Nanobody design against a beta/gamma crystallin from Simplicispira metamorpha

The nanobody covers a patch of beta strands, with an adjoining loop and a short helix, on a beta/gamma crystallin from Simplicispira metamorpha. This surface offers aromatic and aliphatic side chains, several charged groups and exposed backbone available for hydrogen bonding.

The target sequence, which may be one domain of the protein: MLGASAICLGFVSTISNAQTANPGTCEIYRDFDYKGASGNVVGNQQKGDAVIFTDQANAPADLVGFLSNKVGYRVFYDKSWNNSISSVKVAAGCTVELHGSLKMQQGSVMPFKSYTSDTPRFNAADNDKAQMVICRCK

The starting nanobody: QVQLVESGGGLVQPRGSLRLSCAASGFTISTYAMSWYRQAPGKEREMVSTISDDGGFTNYSDSVKGRFTISRDNAKNTVYLHMNSLKPEDTAVYYCNAYIEGEDPWGQGTQVTVSS

In silico complex, binder last:
Amino acid sequence: MLGASAICLGFVSTISNAQTANPGTCEIYRDFDYKGASGNVVGNQQKGDAVIFTDQANAPADLVGFLSNKVGYRVFYDKSWNNSISSVKVAAGCTVELHGSLKMQQGSVMPFKSYTSDTPRFNAADNDKAQMVICRCK
Amino acid sequence: QVQLVESGGGLVQPRGSLRLSCAASGFTISTYAMSWYRQAPGKEREMVSTISDDGGFTNYSDSVKGRFTISRDNAKNTVYLHMNSLKPEDTAVYYCNAYIEGEDPWGQGTQVTVSS
């Protein structure tokens, strides 16, 4: 049962299965080490899902149109996650992009960080910076 | 006449499971985010979980993540809360809610009691 017994020297912890996100998803967490409230972003439908961390009425229309119509993401909104992510779990084959601005630049958007594997502790430059997240798988 | 009717509560042993249902009438849930809240005696109502209109984004409070799963069936106009590994601390009246502009519909809730 002890999934987290990274302690026995000889076999460093094959507990990793308890650390994986649900297939086809990226999971975001409010605190380090996967603590605090969690959110699950589906990444295996269409091009993936984008969650903008504002109310829908406050999301820039050009950004929404780019994400949904030009690229083909499903777009969702949740202002409670703005500047709040500290750790992520990323299913095999998935990438979670963290975007620090809702302003498009040069006709596109650029993440400040992308992860393809579980990351229990963002460094200070990345912690609590995301204003939008995108999960895309395969 | 927007209404949300919760059901599926009951008395359950620790580590048991329940599935709550929230049937909506007077509107179609397909374009609304839906949520479950709970209120234990003497405590403020707290959010348990939310689900986006297509189900692509779900949230869970720290206290329930890993144990509870929210889902929706837009064709049946219903939202579910699947609760596993129940603890006495989960004892509360559970309410669903829809974020409808100009409305804030609350039903009577459904009581979940986990014996200690």

All structures and outcomes here are computed predictions, not measurements. Residues are numbered sequentially along each chain, without an antibody numbering scheme.

At the start, the binder works through its second complementarity-determining loop, CDR2, and the framework that follows. Its Ser52, Asp54 and Phe57 gather around target Phe76, and its Asn59 hydrogen-bonds to target Asp78 and Trp81. Binder Gly56, Thr58 and Tyr60 pair backbone to backbone with target Val42, Asn40 and Ser38, respectively. In each round, a script makes replacements in the incumbent, the best design so far.

1. Asp54Pro, in CDR2, gives a large predicted loss. The aspartate lies against target Arg74 and Phe76, whereas the variant cannot be placed with confidence. Proline removes a negative charge beside the arginine and restricts the backbone, either of which could unsettle this arrangement. The starting design remains the incumbent.

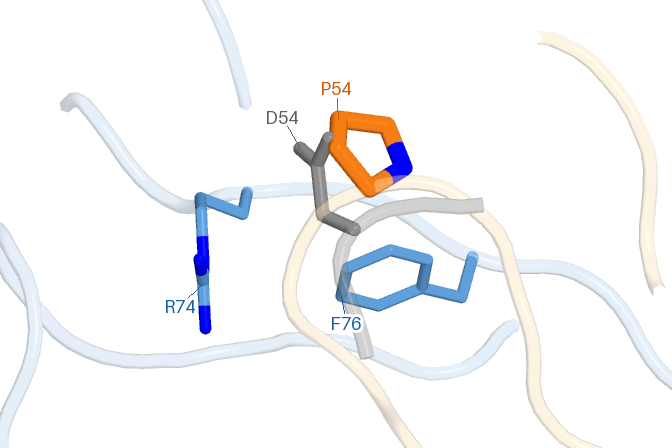
Asp54Pro is laid onto the earlier pose by target Arg74 and Phe76, with the old side chain gray, the new one orange and target residues blue. Here and below, any dashes link polar atoms that lie close in one sampled model; the text goes by what most predictions agree on, which may be fewer bonds.

2. Phe57Tyr, also in CDR2, brings a predicted loss and is dropped. The phenylalanine nestles among target Ile28, Gly39, Asn40, Val41, Val51, Phe76, Asp78 and Trp81, while the tyrosine variant has no reliable pose. The only addition is a hydroxyl, which suggests that this largely nonpolar site lacks the room or a hydrogen-bond partner for it.

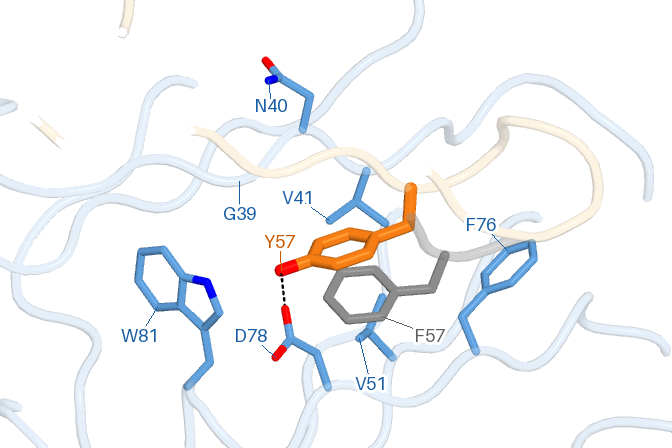
Phe57Tyr is shown among target residues including Val41, Val51, Phe76 and Trp81.

3. With Ser52Val, the predicted loss is large. The small CDR2 serine rests against target Phe76, and with valine the binder's placement becomes uncertain. Although valine is more hydrophobic, its branched side chain may crowd the loop at this spot. Serine stays.

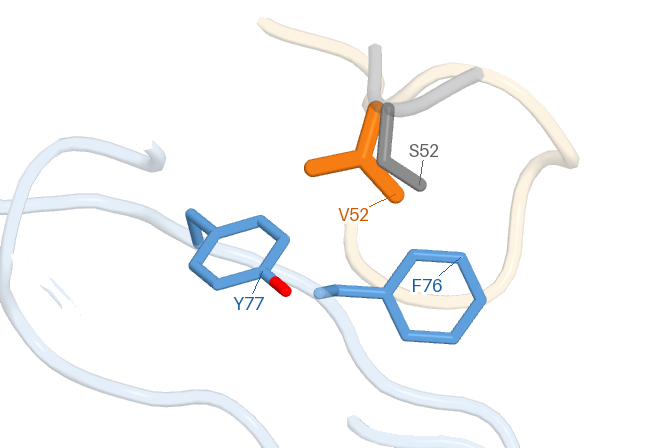
Ser52Val appears beside target Phe76 and Tyr77.

4. Phe57Pro + Thr58Ile produces a large predicted loss and is set aside. In the incumbent, Phe57 fills the nonpolar site and Thr58 bonds to the backbone of target Asn40; the variant yields no dependable contacts to compare. Losing the aromatic ring and constraining the chain next to a backbone pairing are plausible causes, but the two replacements are not separated.

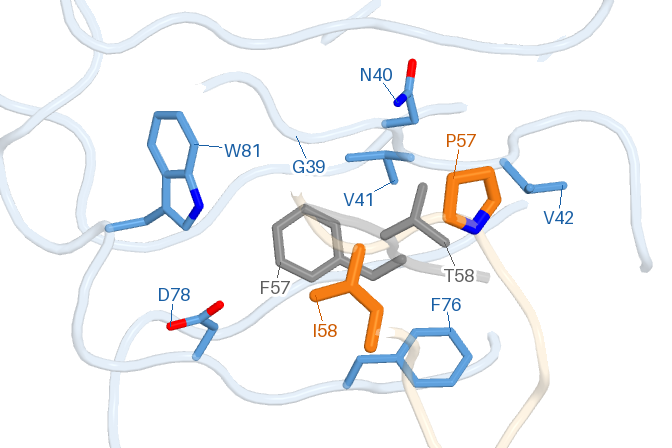
Phe57Pro + Thr58Ile is overlaid on the earlier pose, near target Asn40, Val41, Phe76 and Trp81.

5. Gly56Ser + Phe57Tyr + Glu101Tyr leads to a large predicted loss, leaving the incumbent in place. Binder Gly56 pairs with the backbone of target Val42, next to the Phe57 site, while Glu101 in CDR3 has no lasting contact. No trustworthy pose emerges for the variant. Tyr57 is unfavorable alone and probably contributes, with the other replacements perhaps adding to the cost.

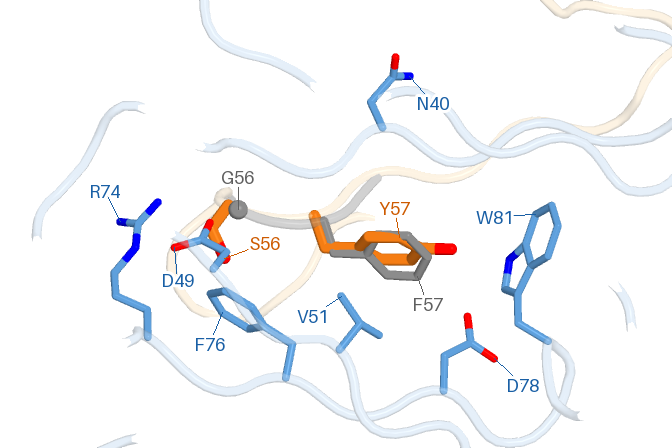
Gly56Ser and Phe57Tyr are placed on the earlier pose, with target Asn40, Val51, Phe76 and Trp81 among the residues drawn.

6. Asp54Ser results in a large predicted loss and is discarded. The aspartate's contacts with target Arg74 and Phe76 give way to an uncertain placement. Since serine and proline both do poorly in the starting design, the likelier explanation is that this pose depends on something aspartate supplies, perhaps its charge.

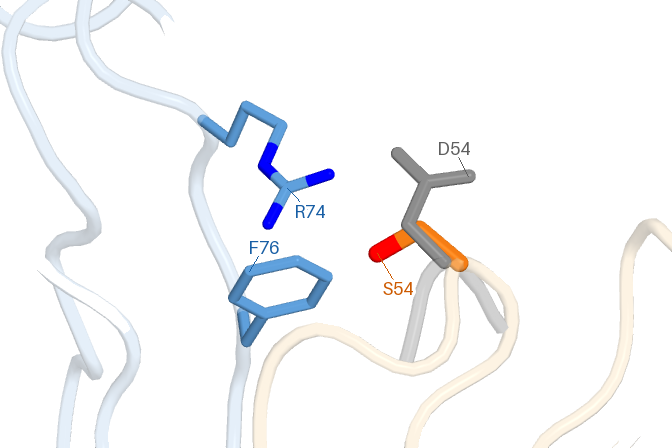
Asp54Ser is superposed on the earlier pose next to target Arg74 and Phe76.

7. Asp53Thr, in CDR2, gives a predicted gain. Both side chains only graze target Phe76, so the contacts do not explain the difference. Removing a charge near an aromatic surface may help, as may a change in the loop's preferred shape. Thr53 is carried forward in the new incumbent.

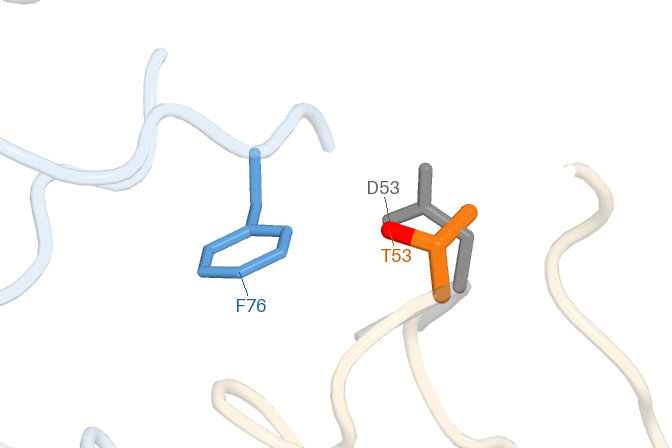
Asp53Thr is shown with target Phe76.

8. Ile100Met leaves the prediction essentially unchanged. Neither residue at this CDR3 position keeps a steady hold on the target, so exchanging one hydrophobic side chain for another appears to matter little. The incumbent retains Ile100.

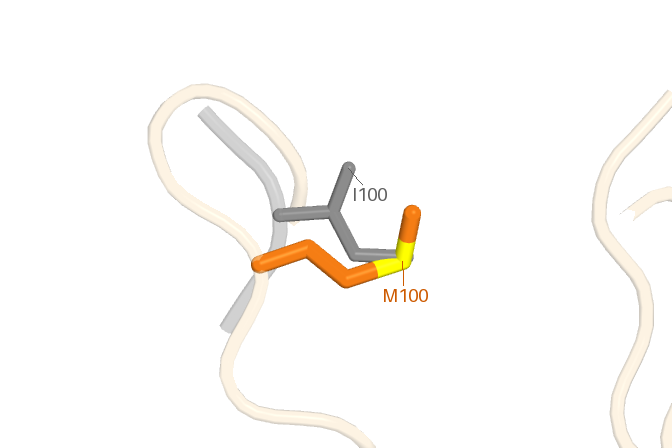
Ile100Met is shown with no target residue near enough to draw.

9. From Gly55Ser + Tyr99Leu comes a predicted gain. Binder position 55, in CDR2, merely brushes target Val42 before and after, and position 99, in CDR3, has no persistent contact in either form. The contacts offer no explanation, and neither replacement can be credited alone. Ser55 and Leu99 join Thr53 in the incumbent.

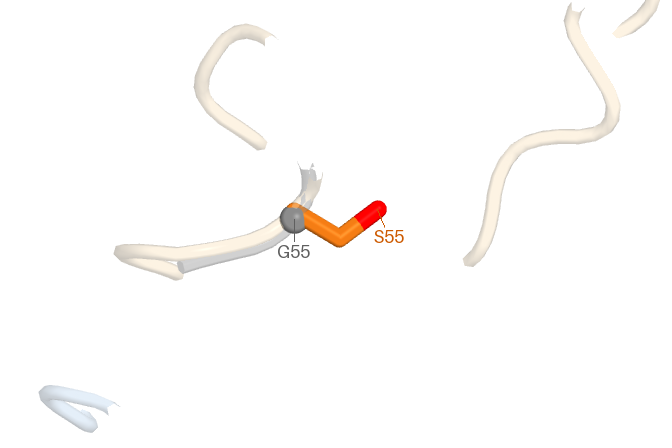
Gly55Ser appears without any target residue in drawing range.

10. Thr53Ser + Gly56Ser + Phe57Tyr registers a large predicted loss and is not kept. The incumbent's Thr53 skims target Phe76, its Gly56 bonds to target Val42, and its Phe57 occupies the nonpolar site. The variant has no convincing pose. As in round 5, the hydroxyl at position 57 is a reasonable suspect, though it need not be the whole cause.

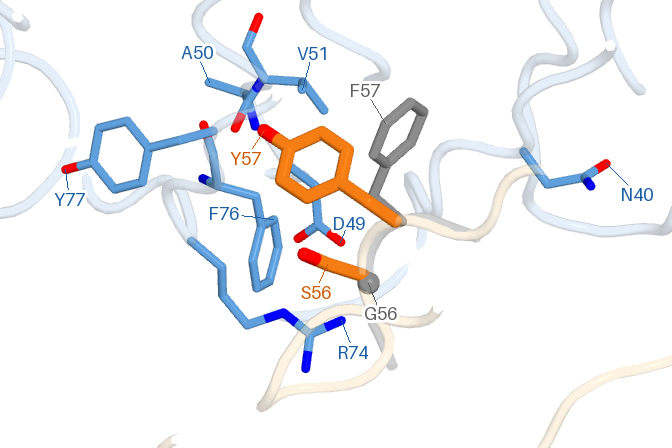
Gly56Ser and Phe57Tyr are laid onto the earlier pose near target Asn40, Asp49, Val51 and Phe76.

11. For Asp54Tyr + Ser55Gln + Gly56Ala, the outcome is a large predicted loss. These consecutive CDR2 residues lie by target Phe76 and Val42 in the incumbent, and their position in the variant is unresolved. All three grow larger, which may crowd the turn, and the aspartate favored in rounds 1 and 6 is gone. The incumbent stands.

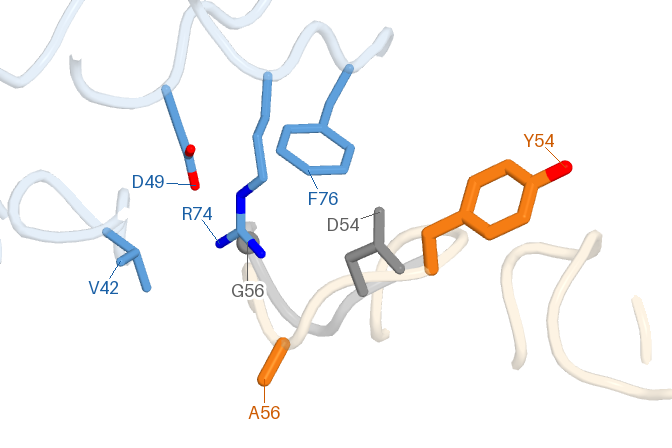
Asp54Tyr and Gly56Ala are overlaid on the earlier pose with target Val42, Asp49, Arg74 and Phe76.

12. Phe57Glu causes a large predicted loss. The incumbent's ring contacts target Ile28, Gly39, Asn40, Val41, Val51, Asp78 and Trp81, while the glutamate variant cannot be reliably positioned. Burying a carboxylate among hydrophobic groups and beside another acid is likely to be costly. Phenylalanine is retained.

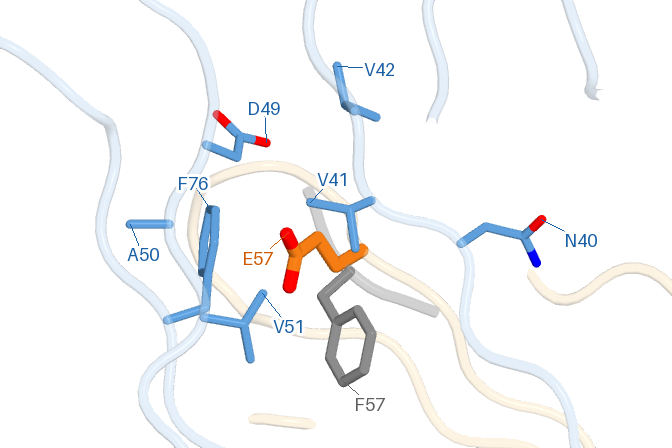
Phe57Glu is set on the earlier pose among target residues including Val41, Asp49, Val51 and Phe76.

13. Asp54Glu + Gly56Asp returns a large predicted loss and is dropped. The original residues touch target Phe76 and bond to target Val42, respectively; the new contacts are uncertain. Keeping a negative charge at position 54 is not enough in this combination. The longer side chain, the added acid at position 56 or both may disturb the turn.

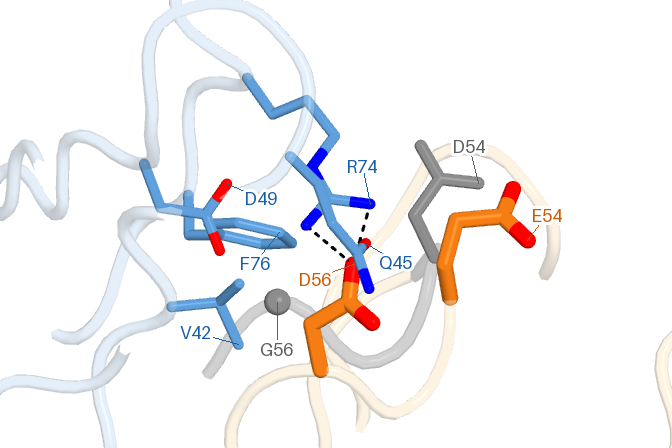
Asp54Glu + Gly56Asp is shown with target Val42, Gln45, Asp49, Arg74 and Phe76.

14. Gly56Glu + Thr58Tyr comes out about level with the incumbent in the prediction. Glu56 keeps the backbone bond to target Val42, leans on that residue and forms salt bridges with target Lys47 and Arg74. Tyr58 preserves the backbone pairing with target Asn40 and lies against it. Meanwhile, binder Phe57 gains target Phe76 but loses Ile28 and Trp81, and binder Lys65 loses its packing against target Gly36. These changes may cancel out. Position 56 evidently need not be glycine, but neither replacement is adopted.

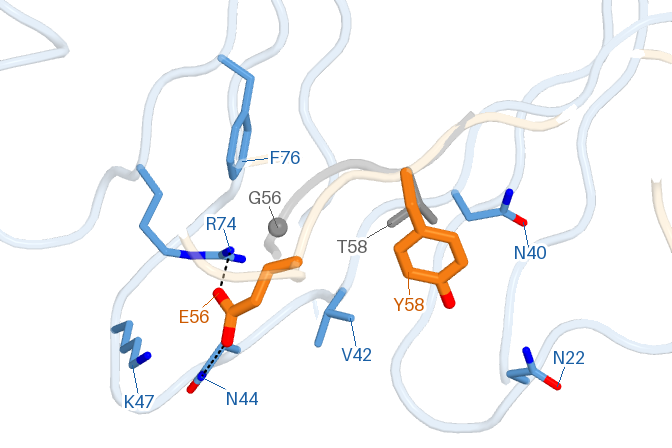
Gly56Glu + Thr58Tyr appears with target residues including Asn40, Val42, Lys47 and Arg74.

15. Asp54Pro + Asn59Thr + Glu101Lys produces a large predicted gain, and all three enter the incumbent. Where Asn59 hydrogen-bonds to target Asp78 and Trp81, Thr59 keeps a bond to Trp81 and fits against Ala37, Ser38 and Trp81, as suits a side chain bearing both a hydroxyl and a methyl. Pro54 maintains contact with target Phe76, and Lys101 just reaches target Asp55 and Lys79, where glutamate has no steady partner. The pose also shifts: binder Ala33 and Thr50 engage target Asp78, and binder Thr53 pairs with the backbone of target Tyr77. In exchange, binder Ser52 eases off target Phe76, Gly56 loses its bond to target Val42, and Phe57 leaves target Asp78. Proline alone is a large loss in round 1, so its value seems to depend on the surrounding sequence and pose. No replacement is isolated as the cause of the gain.

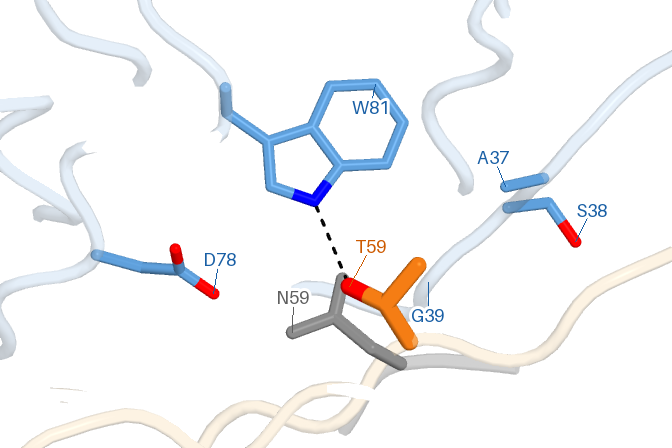
Asn59Thr is shown with target Ala37, Ser38, Gly39, Asp78 and Trp81.

16. With Thr53Ile + Pro54Asn, the design takes a large predicted loss. Thr53 lies against target Tyr77 and bonds to its backbone, whereas Ile53 meets target Phe76, which position 54 touches before and after. The binder slides toward its earlier pose, regaining the bond from Gly56 to target Val42 while its Ala33 and Thr50 release target Asp78. One or both of the replaced residues probably support the shifted arrangement, and both stay.

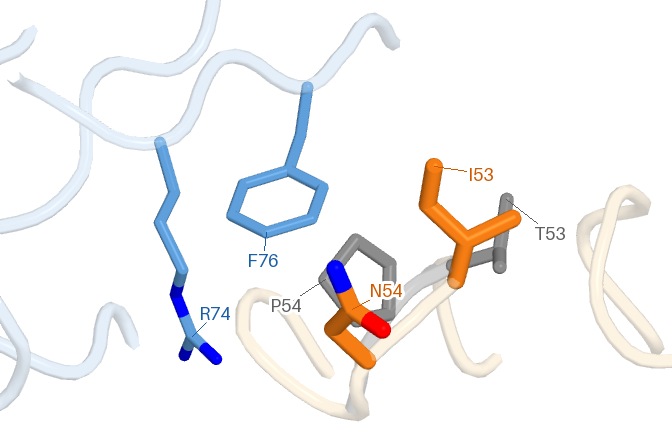
Thr53Ile + Pro54Asn is shown by target Arg74 and Phe76, with the old binder laid onto the new pose.

17. Pro54Asp + Thr59Asn + Leu99Asp amounts to a large predicted loss and is rejected. Asp54 still touches target Phe76, and Asn59 trades threonine's packing for the earlier bonds to target Asp78 and Trp81. The incumbent's Leu99 rests on target Lys79 and Ser80, with a backbone hydrogen bond to Lys79, but Asp99 makes no stable contact despite its complementary charge. The pose moves back, losing the pairing with target Tyr77. Undoing two replacements from round 15 may explain this, although the loss of leucine could contribute.

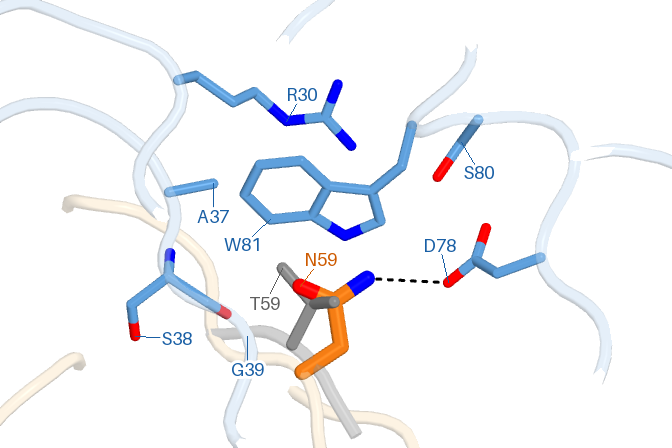
Thr59Asn appears among target residues including Ala37, Ser38, Asp78 and Trp81.

18. Ser52Gly + Pro54Thr + Thr58Ser gives a large predicted loss, so the incumbent holds. Ser52 lightly touches target Phe76, Tyr77 and Asp78, while Gly52 grazes only Phe76. Thr54 stays against that ring, and Ser58 turns a glancing contact into a backbone bond with target Asn40. Again the pose reverts, and binder Ala33, Thr50 and Thr53 lose their links to target Asp78 and Tyr77. Every variant that slips back lacks Pro54, suggesting that its rigidity helps hold the shifted pose, though each carries other replacements too.

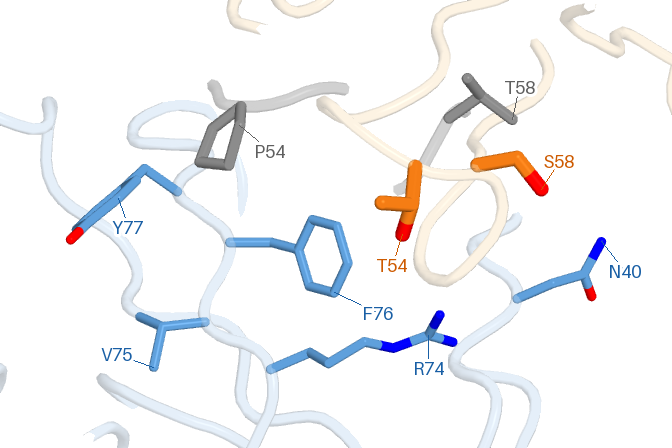
Pro54Thr and Thr58Ser are shown with target Asn40, Arg74, Val75, Phe76 and Tyr77.

The best design overall comes from round 15 and carries Asp53Thr + Asp54Pro + Gly55Ser + Asn59Thr + Tyr99Leu + Glu101Lys. It represents a large predicted gain over the start, and its interface is modelled with confidence.

Its sequence: QVQLVESGGGLVQPRGSLRLSCAASGFTISTYAMSWYRQAPGKEREMVSTISTPSGFTTYSDSVKGRFTISRDNAKNTVYLHMNSLKPEDTAVYYCNALIKGEDPWGQGTQVTVSS

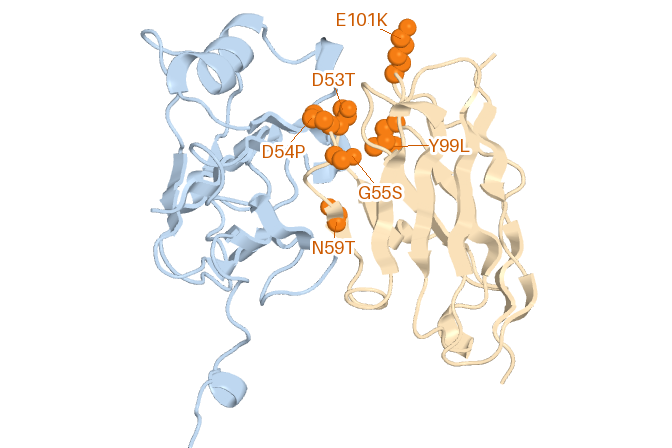
The whole final complex shows the target in pale blue and the binder in pale orange, with side chains that differ from the start as orange spheres.

The predictions favor a binder that seats Phe57 in the site formed by target Ile28, Gly39, Asn40, Val41, Val51 and Trp81. Around it, they favor a combination of compact side chains: Thr53 paired with target Tyr77, a rigid Pro54 against target Phe76, and Thr59 offering both packing and a hydrogen bond to target Trp81. These are best kept together, along with Ser55 and Lys101, whose separate contributions are unknown.

The favored pose also places the binder's small Ala33 and hydrogen-bonding Thr50 at target Asp78, and its nonpolar Leu99 against target Lys79 and Ser80. In the framework, Tyr60 pairs with the backbone of target Ser38, Asp62 bonds to target Gly36, and Lys65 forms a salt bridge with target Glu27. Apart from position 99, these preferences rest on modelled contacts alone.

The predictions argue against a hydroxyl or a negative charge at binder position 57, against valine at position 52 at least in the starting pose, and against combinations that remove Pro54 from the shifted loop. Added salt bridges to target Lys47 and Arg74 bring no net predicted gain in the one variant that forms them. What the predictions favor most is a CDR2 that keeps its phenylalanine seated while pairing with target Tyr77 and engaging target Asp78.